Antibody Fv variants against a Spirochaetales protein

The target is a dinitrogenase iron-molybdenum cofactor biosynthesis domain-containing protein from Spirochaetales.

Target sequence: MADKEKTVESSPSKYRVAVASTDGESVNIHYGKSNLFYIYYVDDETGYDLVEKRSVTPVCQDGSHVKSDMEESVKQFKDCKYVVASRIGAGALQALTSSGIISMELPGSIDDAILKVWKYNRVQGLFSNLQSE

Starting Fv, numbered sequentially along each chain: VH: QVQLQQSGAELVKPGASVKISCKASGYTFTRAYFNWVKQRPGKGLEWIGQISLRTGSTNYNGKFKGKATLTADKSSSTAYMQFSSLTSEDSAVYFCARSNYFDDDSLYYWGQGTTLTVSS VL: DIQMTQTTSSLSASLGDRVSISCRASQDIDLELNWYQQKPDGTVKLLIHYTALLASGVPSRFSGSGFGTDYSLTITNLEQEDIATYFCQQSYSSPVTFGAGTKLEIK

Here is the predicted structure of the unmutated complex.
Amino acid sequence: MADKEKTVESSPSKYRVAVASTDGESVNIHYGKSNLFYIYYVDDETGYDLVEKRSVTPVCQDGSHVKSDMEESVKQFKDCKYVVASRIGAGALQALTSSGIISMELPGSIDDAILKVWKYNRVQGLFSNLQSE
Amino acid sequence: QVQLQQSGAELVKPGASVKISCKASGYTFTRAYFNWVKQRPGKGLEWIGQISLRTGSTNYNGKFKGKATLTADKSSSTAYMQFSSLTSEDSAVYFCARSNYFDDDSLYYWGQGTTLTVSS
Amino acid sequence: DIQMTQTTSSLSASLGDRVSISCRASQDIDLELNWYQQKPDGTVKLLIHYTALLASGVPSRFSGSGFGTDYSLTITNLEQEDIATYFCQQSYSSPVTFGAGTKLEIK
Repeated sequence: MADKEKTVESSPSKYRVAVASTDGESVNIHYGKSNLFYIYYVDDETGYDLVEKRSVTPVCQDGSHVKSDMEESVKQFKDCKYVVASRIGAGALQALTSSGIISMELPGSIDDAILKVWKYNRVQGLFSNLQSE
Repeated sequence: QVQLQQSGAELVKPGASVKISCKASGYTFTRAYFNWVKQRPGKGLEWIGQISLRTGSTNYNGKFKGKATLTADKSSSTAYMQFSSLTSEDSAVYFCARSNYFDDDSLYYWGQGTTLTVSS
Repeated sequence: DIQMTQTTSSLSASLGDRVSISCRASQDIDLELNWYQQKPDGTVKLLIHYTALLASGVPSRFSGSGFGTDYSLTITNLEQEDIATYFCQQSYSSPVTFGAGTKLEIK
């Protein structure tokens, strides 16, 4: 039941999305300024389910806390296929892409953002299947 | 696993009304649509319409407006299809089918079918 | 309404064969094409959605392809349990519509 659905498994229909959010309801903060990411497990059948609230050190703090670089920041999301924020700077975009993580700027409700991720993921899965033939 | 259980076969006379039920069990959520599909021998499959359990909103194939009425009961996760003014052309197997969370118009889960026979 | 045409109403093949079933839409349906299997006992299941994405639990010997108006379902290494009628369905525009079906028999 739910326990099996929370196990990380590589599948076109099952994956994790990290969402930068201050309130757990909206995508309302820049990737580099967020100290909190909501980690969702997305499943075509059940929709999405919050599986973790992940505290992170913001990359774009006012210089007084410069211990991590962008490469270290993105390692915190290696279990995620997607990272979603209201804005994502060029440095973050490059680092996430280099780590194989797809980033998307999707301000608005988390429900709408996850639907857009799902629509994108469906199309990407189709092209991956076509390329392998 | 979502399972859909439909009410049993119906034998009715022309001009009668009938109400067919479809009860969902397993993990269910109200966003998904319940769809109804007619299958006559030699005619293939015809989509009748759909109803949202969450909102009660309906969308009908124009061929079935005025013939079929879709309703739902959230508390029992049950969808209903009622026919009126039955004729022999309404004799068919009727399936209910449910979408998944994101894809409203693809029929991921199917009931076993309900045979309706309209005979004088 | 969008008409879905499966010109082959039945086809016979041997175990282990590769078969393809065609489906044509009366207009471009932007890859929004599904395939369903109806077994002889009448039970129906989704095989493929969005042209080529396998539904949960469907063997990889099933595959789909297509573009625009022309779509196909391919079954490789045909097995006895593949005896069924196969329907295409467009999910692009309301009302959703089905092809007339292609009955697959094992000779």

All structures and binding effects here are predicted by computation, not measured.

Following VH R98L/N100D, the target is predicted to be bound far worse than by the starting design. Arg98 originally forms a salt bridge with target Glu45, and Asn100 rests against target Asp44. The variant has no reliable pose, plausibly because it removes a positive charge and adds a negative one beside an acidic loop. The start remains the working design.

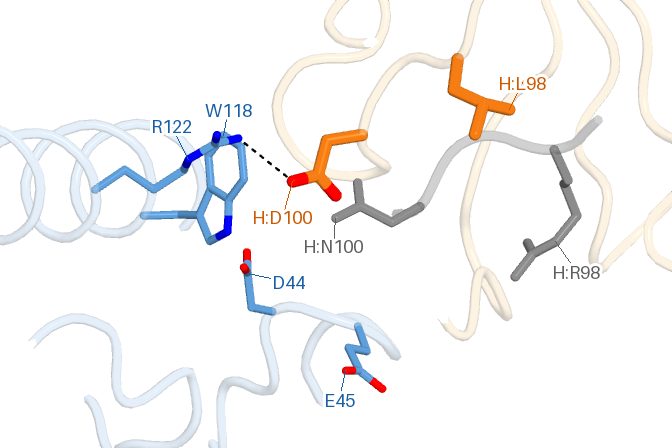
VH R98L/N100D, with old side chains gray, new ones orange, and target Asp44, Glu45, Trp118 and Arg122 blue. Here and below, any dashes link polar atoms that lie close in one sampled model; some don't hold up in repeat predictions, and the text doesn't count them.

With VH F29Y/R31M, predicted binding goes down. Phe29 lies against target Thr46, whereas Tyr29 only grazes Asp49; neither residue at VH 31 makes a lasting contact. Contacts with target Glu45 are redistributed, VH Tyr101 leaves Thr46 and VH Phe102 leaves Asp44, suggesting a poorer fit along this target loop.

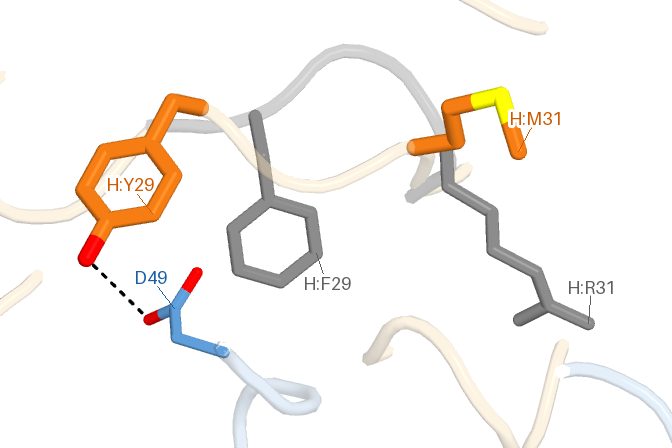
VH F29Y/R31M near target Asp49, with the old binder overlaid on the new pose.

Looking at VH F102V with VL Y50L, the predicted call is reduced binding. Phe102 sits against a largely hydrophobic target patch including Val42, Ile114, Leu115 and Trp118, while Tyr50 covers target Arg122, Val123 and Leu126. The smaller side chains may fill these sites poorly, but no dependable pose emerges to show it.

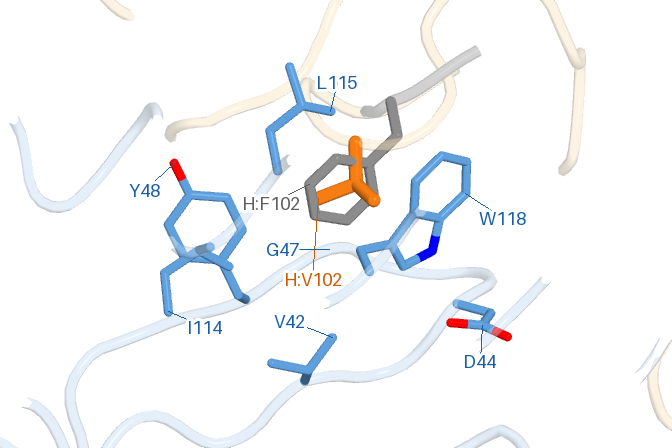
VH F102V with target Val42, Asp44, Gly47, Tyr48, Ile114, Leu115 and Trp118.

In the modelled complex, the VL L31F variant binds more favorably than the working design. Both side chains contact Leu126 on the target helix, and VL Thr51 now joins in. The broader ring probably covers that hydrophobic residue more fully. The replacement is carried forward.

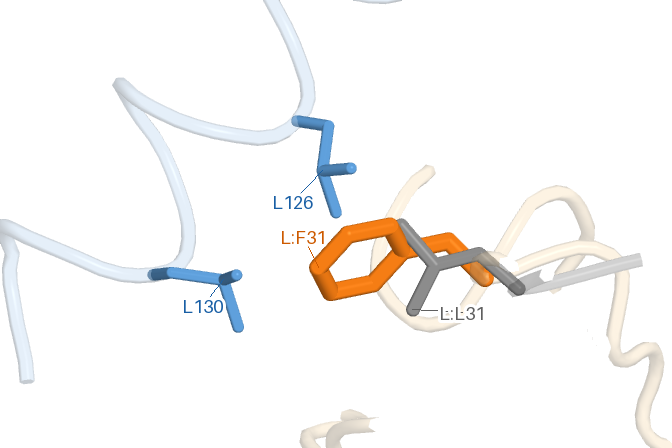
VL L31F beside target Leu126 and Leu130.

Replacement set VH D103I with VL F31I; predicted standing: far below the working design. Asp103 touches target Trp118 and forms a salt bridge with Arg122, which isoleucine cannot do. Ile31 also gives up the ring against target Leu126. Either loss could matter, and the variant cannot be placed with confidence.

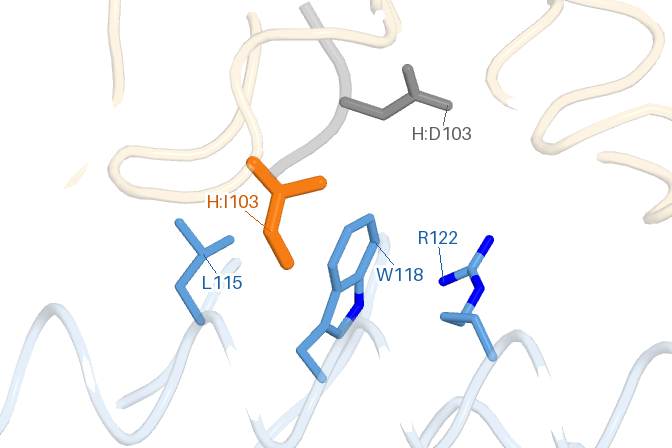
VH D103I near target Leu115, Trp118 and Arg122.

Following VH Y27G/N100Y, the target is expected to be bound worse than by the working design. Gly27 loses the tyrosine's contact with target Thr46. Tyr100 keeps the asparagine's hydrogen bond to the target Asp44 backbone and reaches Gly47, but VH Tyr101 leaves target Thr46 and Gly47, and VH Phe102 leaves Val42. The lost packing seems to outweigh the gains.

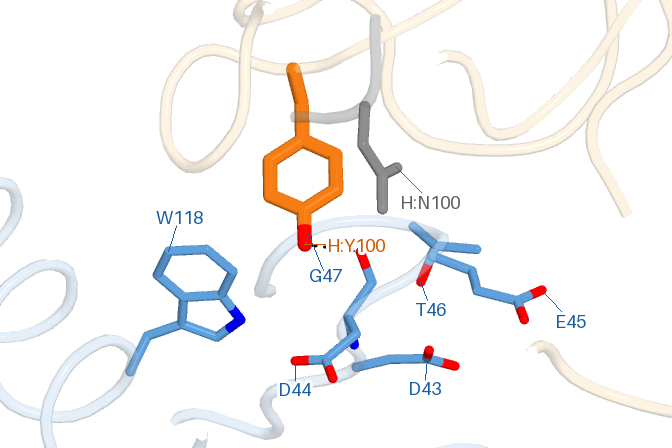
VH N100Y with target Asp43 through Gly47 and Trp118.

With VH N100Y and VL H49W, predicted binding drops sharply. Asn100 holds the target's acidic loop, and framework His49 just brushes target Arg122. No trustworthy pose remains after the replacements. Since Tyr100 is accommodated in the previous variant, crowding by tryptophan, alone or with the tyrosine, is a possible cause.

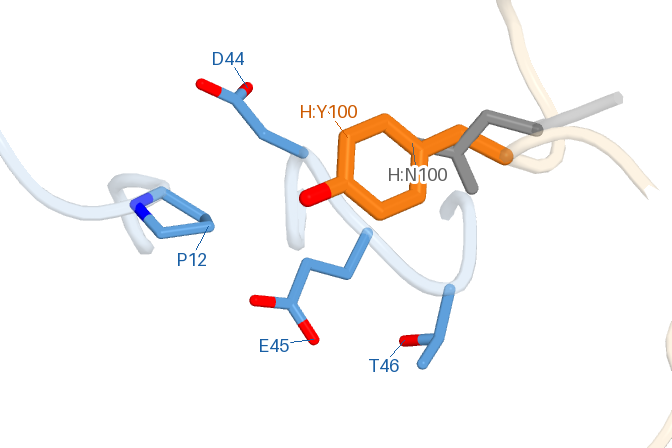
VH N100Y near target Pro12, Asp44, Glu45 and Thr46.

Looking at VH F29L/Y101W, the predicted call is greatly reduced binding. In the working design, Phe29 touches target Glu45 and Tyr101 lies along Thr46, Gly47 and Tyr48. Shrinking one side chain while enlarging the other may spoil this fit, though the new pose is too uncertain to tell.

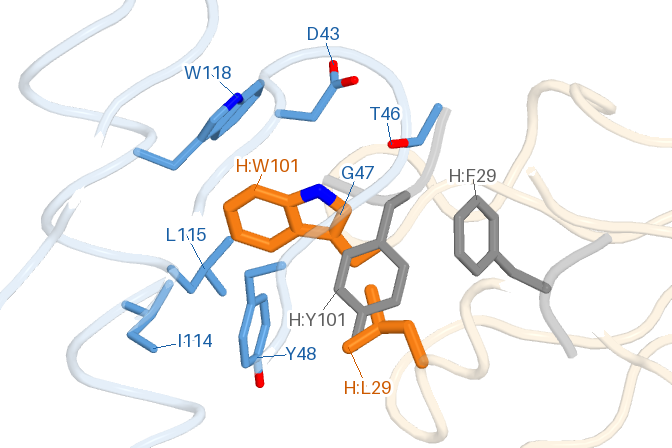
VH F29L/Y101W with target Asp43, Thr46 through Tyr48, Ile114, Leu115 and Trp118.

In the modelled complex, the variant with VH F29Y and VL L53Y binds less favorably than the working design. Tyr29 trades packing at target Glu45 for Thr46 through Asp49, hydrogen bonding to Thr46. Tyr53 keeps the leucine's contacts and adds hydrogen bonds to the target backbone at Arg122 and Leu126. However, the pose shifts and VH Tyr101 and Phe102 lose loop contacts, which may cost more than the new bonds supply.

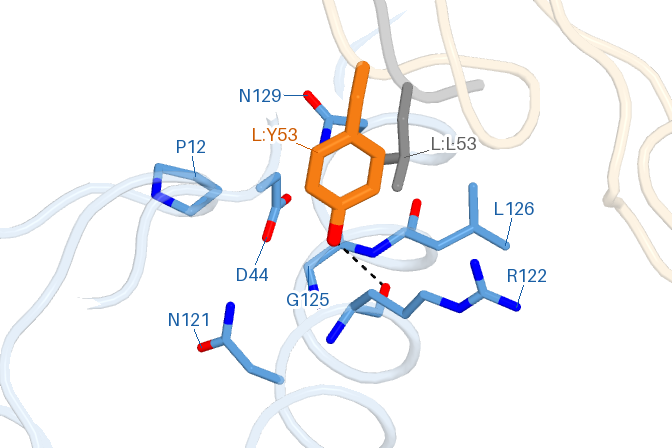
VL L53Y with target residues including Arg122, Gly125 and Leu126.

Replacement set VH F102L/Y109F; predicted standing: above the working design. Leu102 keeps target Gly47, Leu115 and Trp118, releases Val42, Asp44 and Ile114, and gains Tyr48. Phe109 settles against target Glu45 and Thr46, where tyrosine only skimmed Glu45. VH Phe29 also gains target Gly47 through Asp49, although VH Tyr101 loses contacts. The loop appears better seated, but neither replacement can be credited alone. Both are kept.

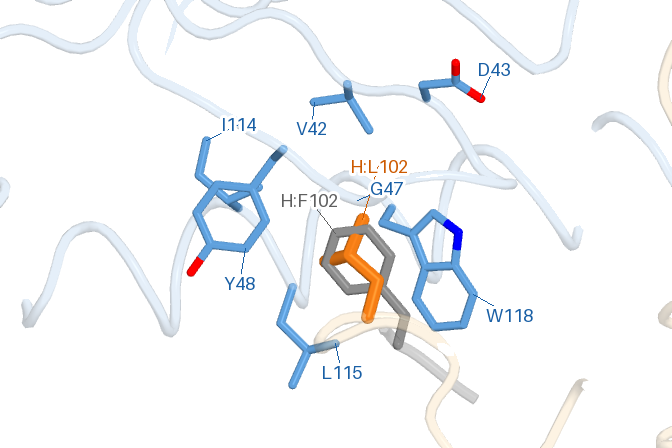
VH F102L with target Val42, Asp43, Gly47, Tyr48, Ile114, Leu115 and Trp118.

Following VH D104P/D105N, the target is predicted to be bound better than by the working design. Neither position steadily touches the target before or after, so direct contacts do not explain this. VL Glu32 gains a salt bridge with target Arg122, while VL Ala52 loses a backbone hydrogen bond to Asn129. Proline may stiffen CDR-H3, and shedding negative charge may ease the approach to the acidic loop. Both replacements are kept.

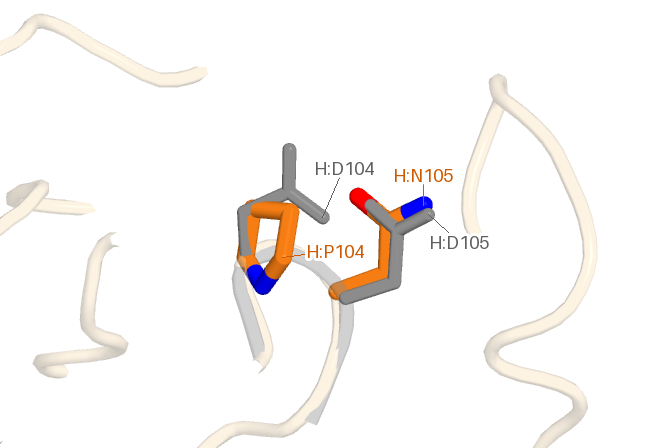
VH D104P/D105N, with no target residue close enough to draw.

With VH R31K, predicted binding stays about level. Arg31 by now stacks against and hydrogen bonds to target Tyr48, with salt bridges to Asp49 and Asp111. Lysine retains everything except the Asp49 bridge, suggesting that this bridge is dispensable. The working design keeps arginine.

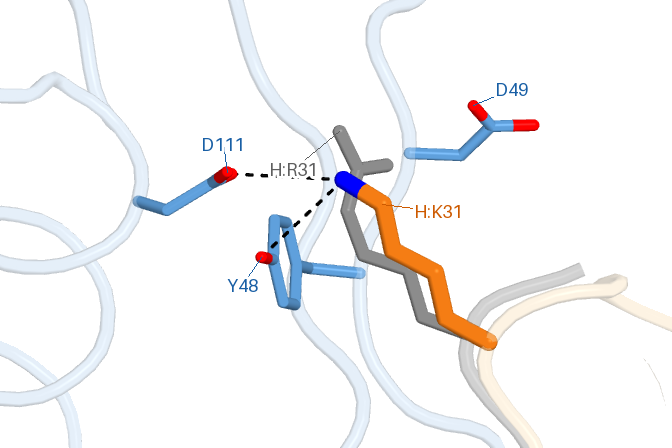
VH R31K beside target Tyr48, Asp49 and Asp111.

Looking at VH R31L with VL Y50M, the predicted call is much weaker binding. Leu31 still touches target Tyr48 but loses the hydrogen bond and salt bridges. Met50 keeps target Arg122 and Leu126 but not Val123, and the VL Glu32 bridge to Arg122 disappears. New contacts from VL Phe31 and His49 apparently cannot compensate.

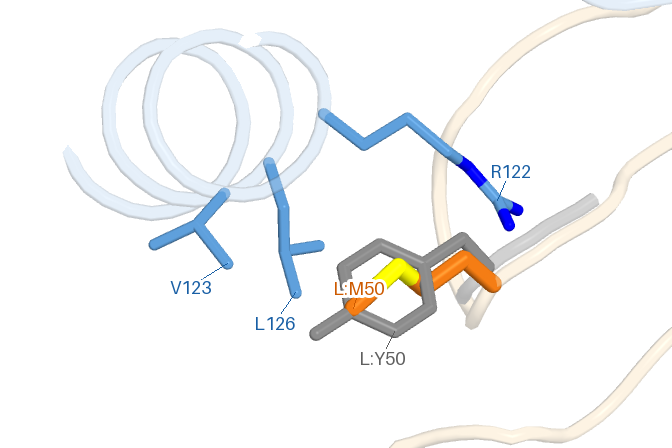
VL Y50M against target Arg122, Val123 and Leu126.

In the modelled complex, the variant with VH R31Y and VL Y50Q binds far less favorably than the working design. Tyr31 meets target Tyr48 and Asp49 without arginine's charge pairing. Polar Gln50 retains only target Arg122, giving up Val123 and Leu126, and VH Asp103 loses its salt bridge. Lost charge pairing and hydrophobic cover may both contribute. The variant is dropped.

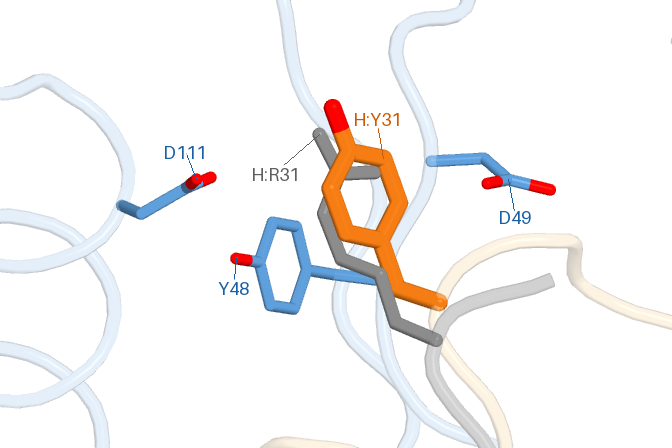
VH R31Y beside target Tyr48, Asp49 and Asp111.

The best design carries VH F102L/D104P/D105N/Y109F and VL L31F. Its interface is confidently modelled, and it is predicted to bind far better than the start.

Final Fv: VH: QVQLQQSGAELVKPGASVKISCKASGYTFTRAYFNWVKQRPGKGLEWIGQISLRTGSTNYNGKFKGKATLTADKSSSTAYMQFSSLTSEDSAVYFCARSNYLDPNSLYFWGQGTTLTVSS VL: DIQMTQTTSSLSASLGDRVSISCRASQDIDFELNWYQQKPDGTVKLLIHYTALLASGVPSRFSGSGFGTDYSLTITNLEQEDIATYFCQQSYSSPVTFGAGTKLEIK

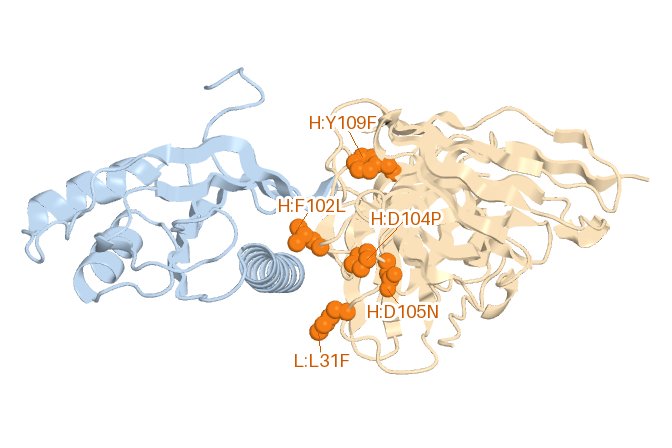
The final complex, with the target pale blue, the binder pale orange and side chains that differ from the start as orange spheres.

Along target Asp44 through Asp49, the predictions favor aromatic packing from VH Phe29, Tyr108 and Phe109, with VH Arg98 and Asn100 hydrogen bonding to the target backbone. They favor arginine or lysine at VH 31, facing target Tyr48 and Asp111, and a hydrophobic residue at VH 102 against Leu115 and Trp118, with leucine doing best in combination with VH Phe109.

On the target helix, the predictions favor rings at VL 31 and VL 50 over Leu126, and acidic residues at VH 103 and VL 32 paired with Arg122. Just outside the interface, VH Pro104 and Asn105 together are preferred to aspartates.

The things to avoid are inferred from paired replacements and so are less certain: added negative charge near target Asp44 and Glu45, loss of charge at VH 31 or VH 103, loss of the VL 50 ring, tyrosine at VH 29, and extra bulk at VH 100, VH 101 or VL 49.